Designing a minibinder for a bacterial CENP-V/GFA protein

The target is a bacterial CENP-V/GFA domain-containing protein, or possibly one domain of it. Its site is a set of strands rich in aromatic side chains, bordered by loops that carry several acidic and polar residues.

Target sequence: MIIGTCHCGAVRYAFDHKPKWTTSCNCSICRRLGALWIYAKIPLITVTGQTTGYTRDQKSLAFHHCVICGCTTHWENLAPDSAEPYMAVNLRLAAPDVVASVPVRRFDGAETWAFLD

Starting binder, 72 residues: NFRRNRRNELKHAQAFDPDLAKDLLVRVIRQLGRIEGVSSAEEKAAVERLAEAVRSLTSSGEIGAAIKAILN

Predicted starting complex, target first:
């Protein structure tokens, strides 16, 4: 189980899955956030505390941050007809030794939609 | 909106699990058939041939290219 908290402590997640890697995506929003994503099916993830969701024009995805300190906490799918029950949390909110323990993979979200390794 | 939303969903599924993205793309191919009114035996067989071709893909690069081509 991986626990993450925002800087002010108001938002907390519990990630009850062992990630094989953390994803560094180069797409426009992800490169600005600097997030390291770990993914799991929604029932394995609990998020508590108040966040604001940032959505793009199509409102298909939301990138959440703590309403107090602004830390990027998680990502969720907003598409009304989606059948996919997964989400991601930002591994950077975990303890430094936890973050260091997960290998980083680069994902080309900007162009090829494939891992670069 | 259907194609765009599914493209975004499949892109992010690739970042999670390319096998999951492949399974989702197969489902999306069949949904497109229904939405576009595929009804003849020949059309239905073509939909299933495309789905089977996607199932045979093994790399994130192949799967990513298929997502872009099918949902362009």
């Amino acid at each position: 189980m991986i626990i993450g908290t925002c800087h002010c402590g108001a938002v907390r997640y519990a990630f009850d899955h062992k990630p094989k890697w953390t994803t560094s995506c180069n797409c426009s929003i992800c490169r600005r956030l600097g997030a390291l994503w770990i993914y799991a099916k929604i029932p394995l993830i609990t998020v508590t505390g108040q966040t604001t969701g940032y959505t793009r024009d199509q409102k298909s995805l939301a990138f959440h941050h703590c309403v107090i300190c602004g830390c990027t906490t998680h990502w969720e799918n907003l598409a009304p007809d989606s059948a996919e029950p997964y989400m991601a949390v930002n591994l950077r909110l975990a303890a430094p030794d936890v973050v260091a323990s997960v290998p980083v993979r680069r994902f080309d979200g900007a162009e090829t939609w494939a891992f670069l390794d | 909106n259907f194609r765009r939303n599914r493209r975004n969903e499949l892109k992010h599924a690739q970042a999670f699990d390319p096998d999951l993205a492949k399974d989702l793309l197969v489902r999306v191919i069949r949904q497109l058939g229904r939405i576009e009114g595929v009804s003849s035996a020949e059309e239905k067989a073509a939909v299933e041939r495309l789905a089977e071709a996607v199932r045979s893909l093994t790399s994130s690069g192949e799967i990513g290219a298929a997502i872009k081509a099918i949902l362009n």

All structures and outcomes here are computed, and none comes from an experiment.

At the start, the binder's first helix makes most of the contacts, lying against target residues that include Y39, W75, Y86 and F107. The second helix reaches the target's E84, Y86 and F115, and the fourth meets the target stretch from E111 to F115. Each mutant carries one change to the binder and is compared with the parent sequence, meaning the best design so far.

1. Q: What does G64D do in the binder's fourth helix? A: Predicted binding is greatly reduced. The binder's G64 only grazes target T112 and W113, and with aspartate there the model cannot place the binder with confidence. Glycine has no side chain, so it may allow a close approach that aspartate obstructs.

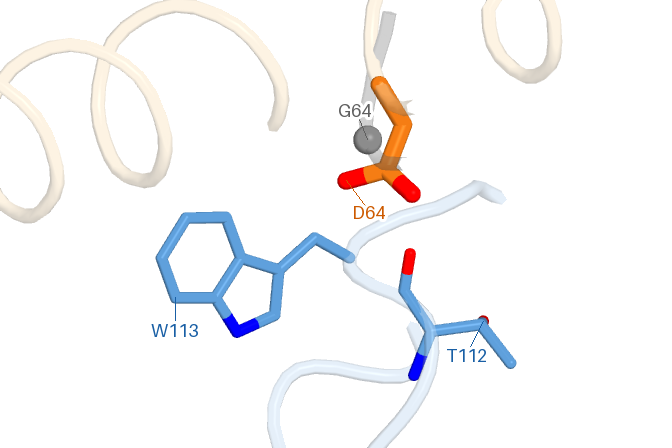
G64D beside target T112 and W113, with the old residue in gray, the new side chain in orange and the target's residues in blue. Here and below, any dashes link polar atoms that lie close in one sampled model; a bond that most other predictions lack is treated as absent in the text.

2. Q: How does S60Y, a turn earlier in the same helix, fare? A: This mutant is less likely to bind, by the model. The binder's S60 rests against target A114 and hydrogen bonds to the backbone of target F115. The mutant has no reliable modelled complex, but tyrosine's hydroxyl probably sits too far out to make the same bond.

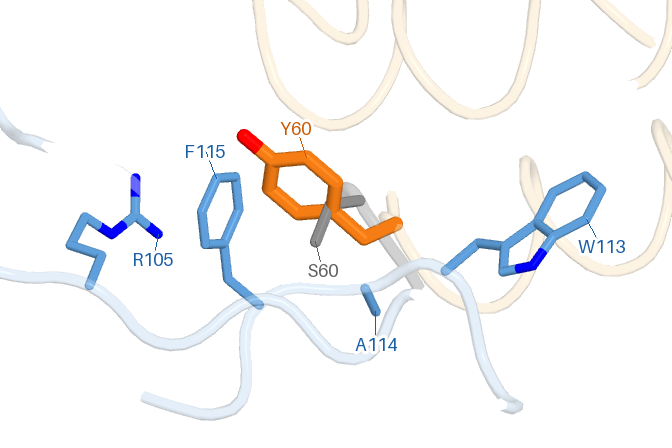
S60Y with target R105, W113, A114 and F115.

3. Q: What follows from R27H in the second helix? A: Predicted binding is essentially unchanged. The arginine just brushes target E84, and the histidine makes no lasting contact with the target. In this parent sequence there seems to be little to lose at the position, and the change is not kept.

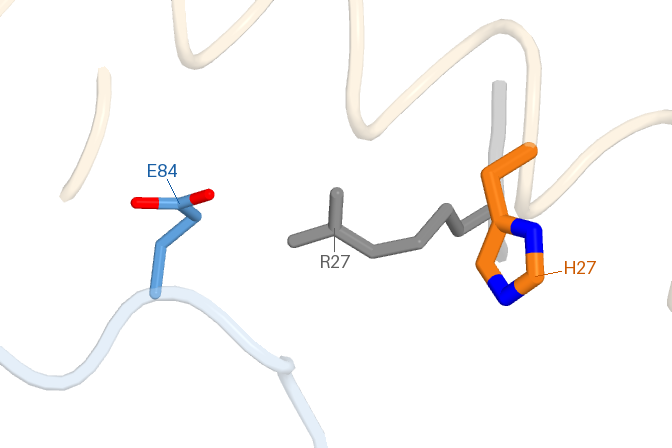
R27H shown with target E84.

4. Q: What if the binder's S60 becomes alanine, in S60A? A: The predicted effect is negative. Alanine lacks the hydroxyl that serine offers to the backbone of target F115, and the binder's placement becomes uncertain. Since a small and a large replacement both do worse, the hydrogen bond is a likelier explanation than size alone.

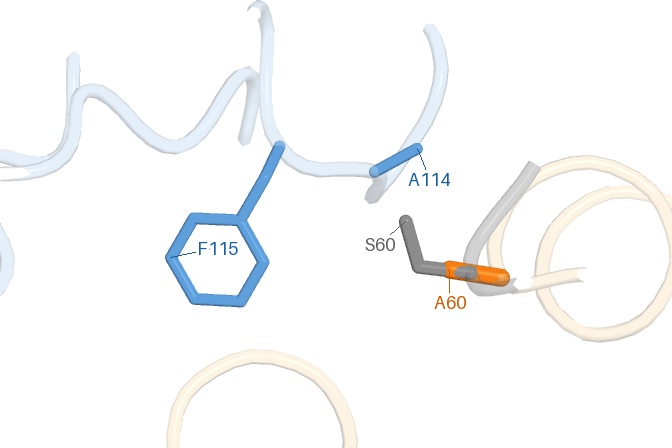
S60A next to target A114 and F115.

5. Q: How does an aromatic ring do at binder position 64, in G64Y? A: Predicted binding is reduced. Glycine's light touch on target T112 and W113 gives way to a complex too uncertain to read. Tyrosine costs less than aspartate did, which suggests that room is limited here and that a negative charge adds a further penalty.

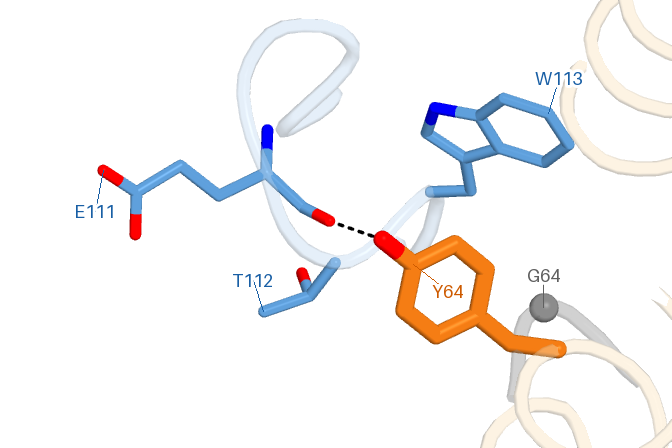
G64Y with target E111, T112 and W113.

6. Q: What happens with Q14A in the first helix? A: Predicted binding is improved, and this mutant becomes the parent sequence. The glutamine lies against target F107 and hydrogen bonds to the backbone of target W113, whereas alanine keeps only the F107 contact. Elsewhere, binder N8 gains contact with target L61, and binder A15 loses it with target Y39. Alanine favors a helix and puts no polar group beside the aromatic ring, which may outweigh the lost bond.

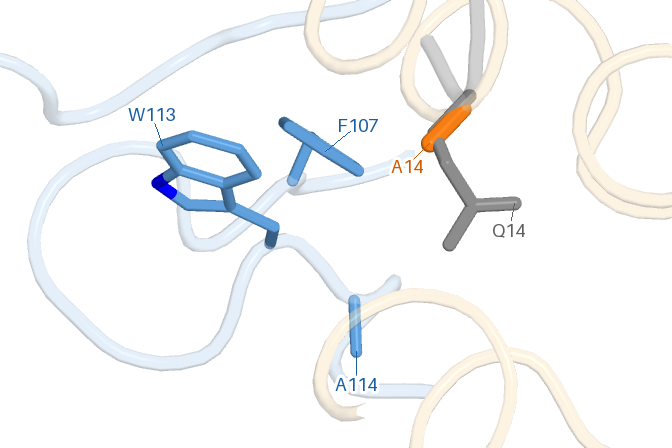
Q14A among target F107, W113 and A114.

7. Q: What is the effect of D23P in the second helix? A: By the model, the mutant is more likely to bind, so P23 joins A14 in the parent sequence. Neither aspartate nor proline holds a contact with the target. However, the binder's F16 backbone now hydrogen bonds to target W21, and binder D17 settles against that tryptophan. Binder N8 leaves target L61, and binder A13 loses its packing and backbone bond with target Y86. Proline often bends a helix, so the benefit may come indirectly from a shift in the binder's shape.

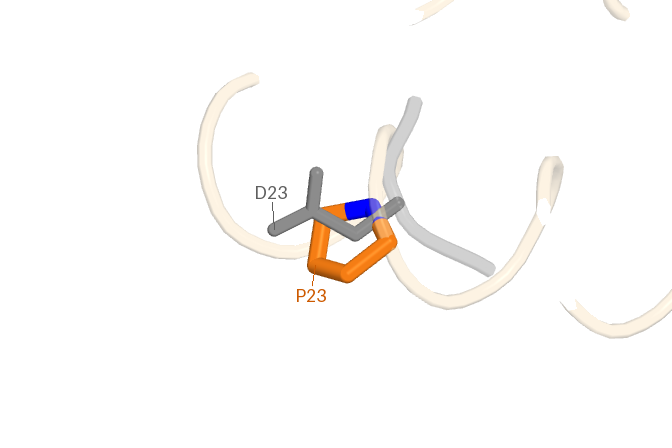
D23P, with no target residue near enough to be drawn.

8. Q: How does the new parent sequence respond to K68W in the fourth helix? A: The predicted effect is strongly negative. The lysine hydrogen bonds to the backbone of target E111 and lies along target W113, while the tryptophan mutant yields no trustworthy arrangement of the two chains. A rigid ring probably cannot replace a flexible chain that both packs and delivers an amine to the backbone.

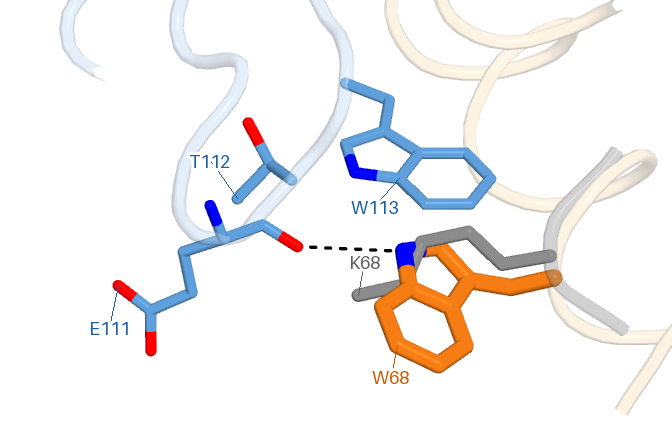
K68W beside target E111, T112 and W113.

9. Q: What does T58E do in a loop of the binder? A: Predicted binding is reduced. Neither side chain has a steady contact with the target, so local contacts do not explain the result. Farther off, binder R6 loses its salt bridge to target D81, and binder F16 and D17 let go of target W21. New backbone bonds from binder E9 and A13 to target Y86 apparently do not compensate.

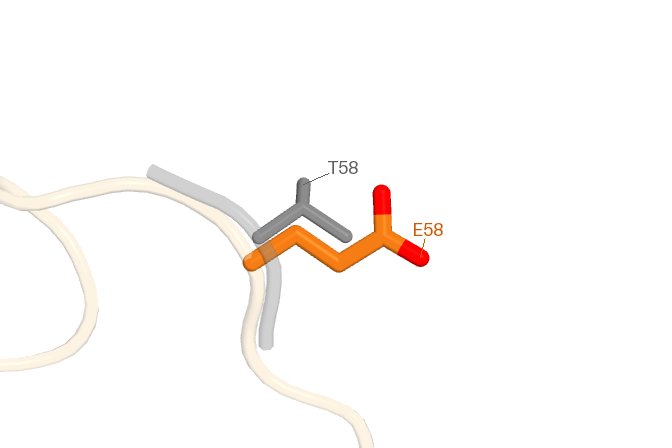
T58E, with no target residue within drawing distance.

10. Q: What comes of R6Y in the first helix? A: The model makes this mutant far less likely to bind. The arginine forms a salt bridge with target D81, which the tyrosine hardly reaches. Binder E9 also loses a hydrogen bond to target N77, and the contacts with target W21 disappear. A long, positive hydrogen bond donor probably suits this acidic loop better than a neutral ring does.

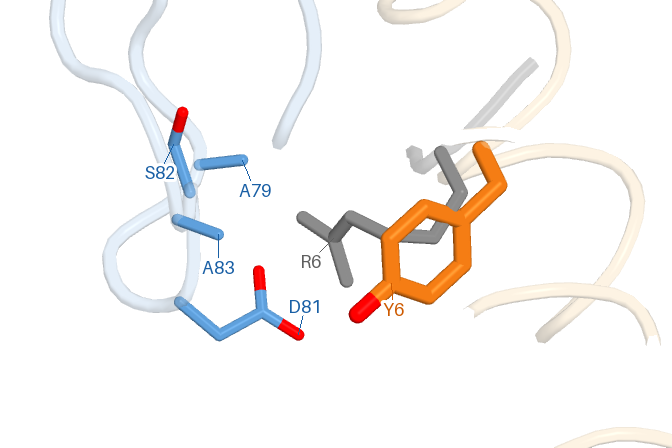
R6Y with target A79, D81, S82 and A83.

11. Q: How does tyrosine do at binder position 68, in K68Y? A: Predicted binding is sharply reduced. The lysine's bond to the target E111 backbone and its packing against target W113 have no dependable counterpart, because the mutant cannot be confidently placed. Both aromatic replacements suggest that offering a ring to target W113 is no substitute for lysine's reach and amine.

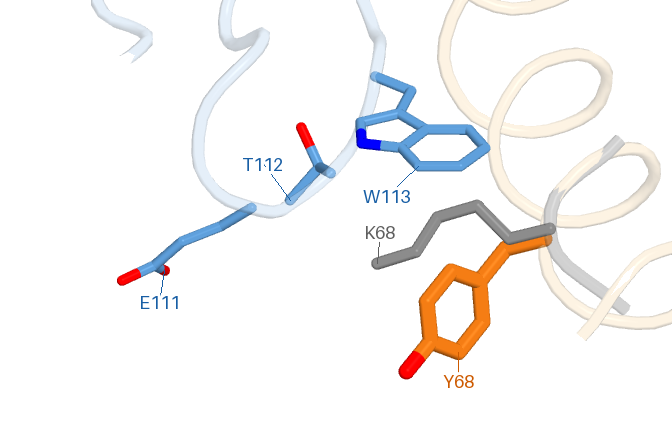
K68Y near target E111, T112 and W113.

12. Q: What does L20I do in the second helix? A: The predicted effect is about neutral, and the parent sequence keeps leucine. Leucine touches target Y86, while isoleucine, which branches nearer the backbone, has no consistent target contact. Backbone bonds from binder E9 and A13 to that tyrosine appear and may offset the loss. Binder R6 also trades its salt bridge for a bond to the backbone of target A79, and binder F16 loses its bond to target W21.

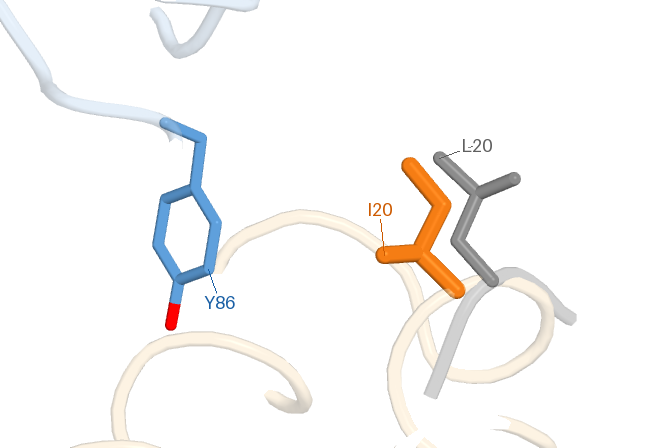
L20I shown with target Y86.

13. Q: What if R7A shortens a side chain in the first helix? A: Predicted binding is roughly unchanged, and the change is not carried forward. Arginine and alanine both sit against target W113. This suggests that the contact relies on the part of the residue nearest the backbone, with little help from the charged tip.

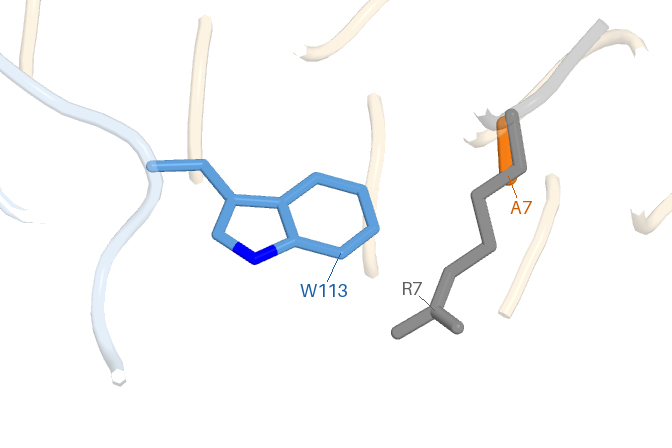
R7A beside target W113.

14. Q: How does F16K, at the end of the first helix, fare? A: The mutant is less likely to bind, by the model. The phenylalanine nestles against target Y39, A40 and Y86, and its backbone bonds to target W21. Lysine keeps only the two tyrosines, and binder L20 loses touch with target Y86. A slender, charged chain probably fills this largely nonpolar patch less well than a ring.

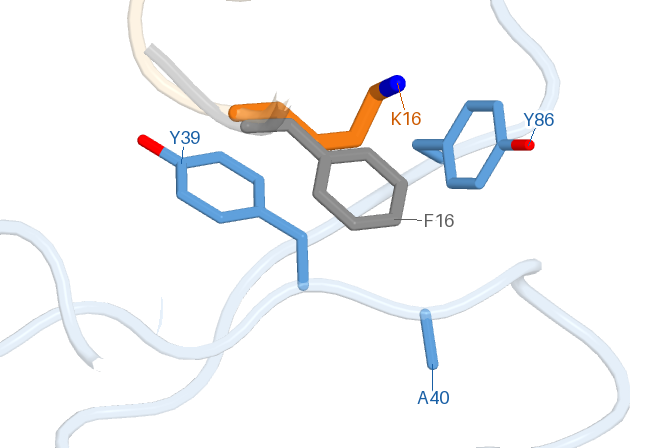
F16K among target Y39, A40 and Y86.

15. Q: What is the result of A13R in the first helix? A: The predicted effect is negative. Alanine has no steady target contact in this parent sequence, whereas arginine lies against target E84 and Y86 and forms both a salt bridge with that glutamate and a bond to its backbone. Meanwhile, binder E9 loses its bond to target N77 and its packing with target S82, and binder F16 loses its bond to target W21. The new contacts may come at the expense of the neighbors' fit.

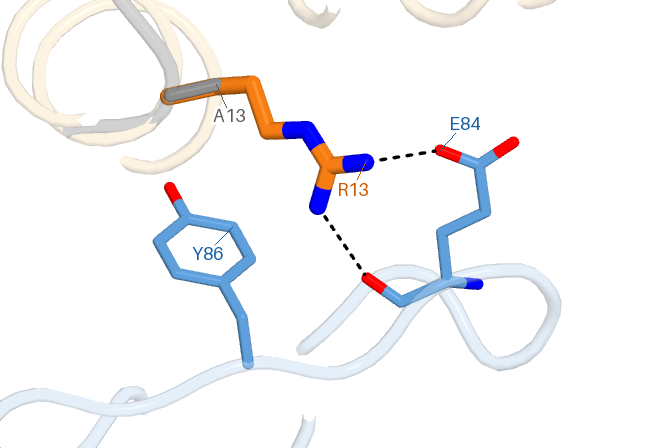
A13R with target E84 and Y86.

16. Q: What does methionine do at binder position 16, in F16M? A: Predicted binding is greatly reduced. Like lysine, methionine retains target Y39 and Y86 but loses the A40 contact and the bond to W21. Other contacts shift too: binder H12 gains target Y39, while binder R4 leaves target Q58 and binder K11 loses its bond to the target G109 backbone. Phenylalanine's shape seems to matter beyond its being nonpolar, though the contacts do not clearly explain why methionine costs more than lysine.

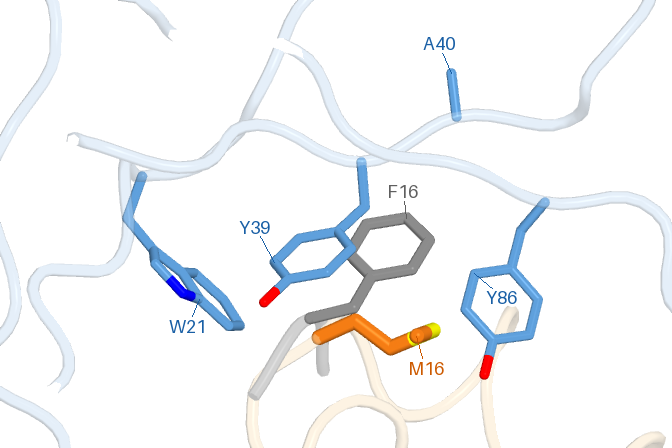
F16M amid target W21, Y39, A40 and Y86.

17. Q: What happens with L20F in the second helix? A: The predicted effect is positive, and the mutant becomes the parent sequence. Leucine reaches only target Y86, while phenylalanine covers both E84 and Y86. Binder E9 gives up its bond to target N77 but gains bonds to target Y86 and the target A83 backbone. Binder R6 exchanges its salt bridge for a bond to the backbone of target P80. The broader ring probably spans a surface that neither leucine nor isoleucine can cover.

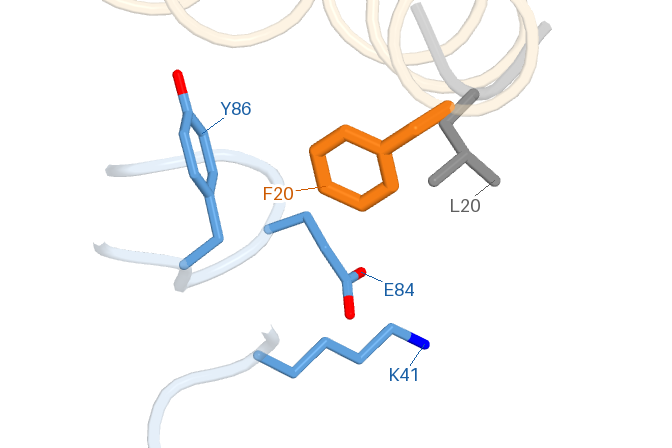
L20F with target K41, E84 and Y86.

The best design overall carries Q14A, D23P and L20F. Its predicted binding is much improved over the start, and its interface is modelled with confidence.

Final binder: NFRRNRRNELKHAAAFDPDFAKPLLVRVIRQLGRIEGVSSAEEKAAVERLAEAVRSLTSSGEIGAAIKAILN

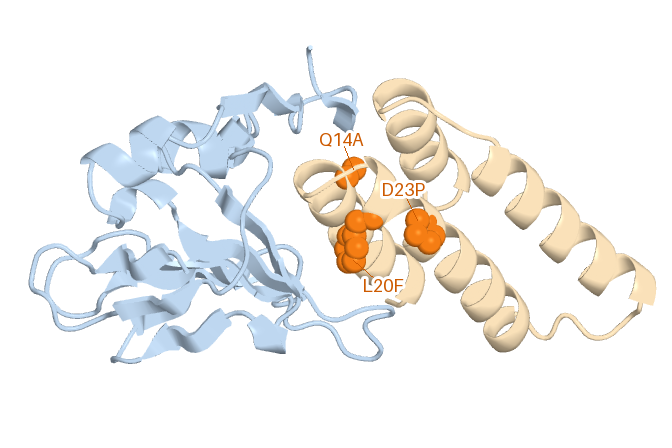
The whole final complex, with the target in pale blue, the binder in pale orange and the side chains that differ from the start as orange spheres.

The predictions favor a binder that meets the target's aromatic strands with well-fitted rings: F16 against target Y39, A40 and Y86, and F20 against target E84 and Y86. Binder H12, on target L61, W75 and Y86, and the hydrogen bonding N8, E9 and K11 also carry the modelled interface, though no mutant tests them. Alanine is preferred to glutamine at binder position 14, beside target F107, and suffices at position 7. Proline is favored at position 23, apparently for an indirect reason.

Around that core, the predictions favor side chains that can bond to the target's backbone: binder S60 to F115, binder K68 to E111, and binder R6 to the loop around P80. The arginine appears to matter more than its particular salt bridge, which the best design lacks. Binder position 64 does best as glycine among the residues tried. The changes to avoid, by the model, are aromatic rings at binder positions 6, 60, 64 and 68, acidic residues at 58 and 64, arginine at 13, and loss of either the serine hydroxyl at 60 or the phenylalanine ring at 16.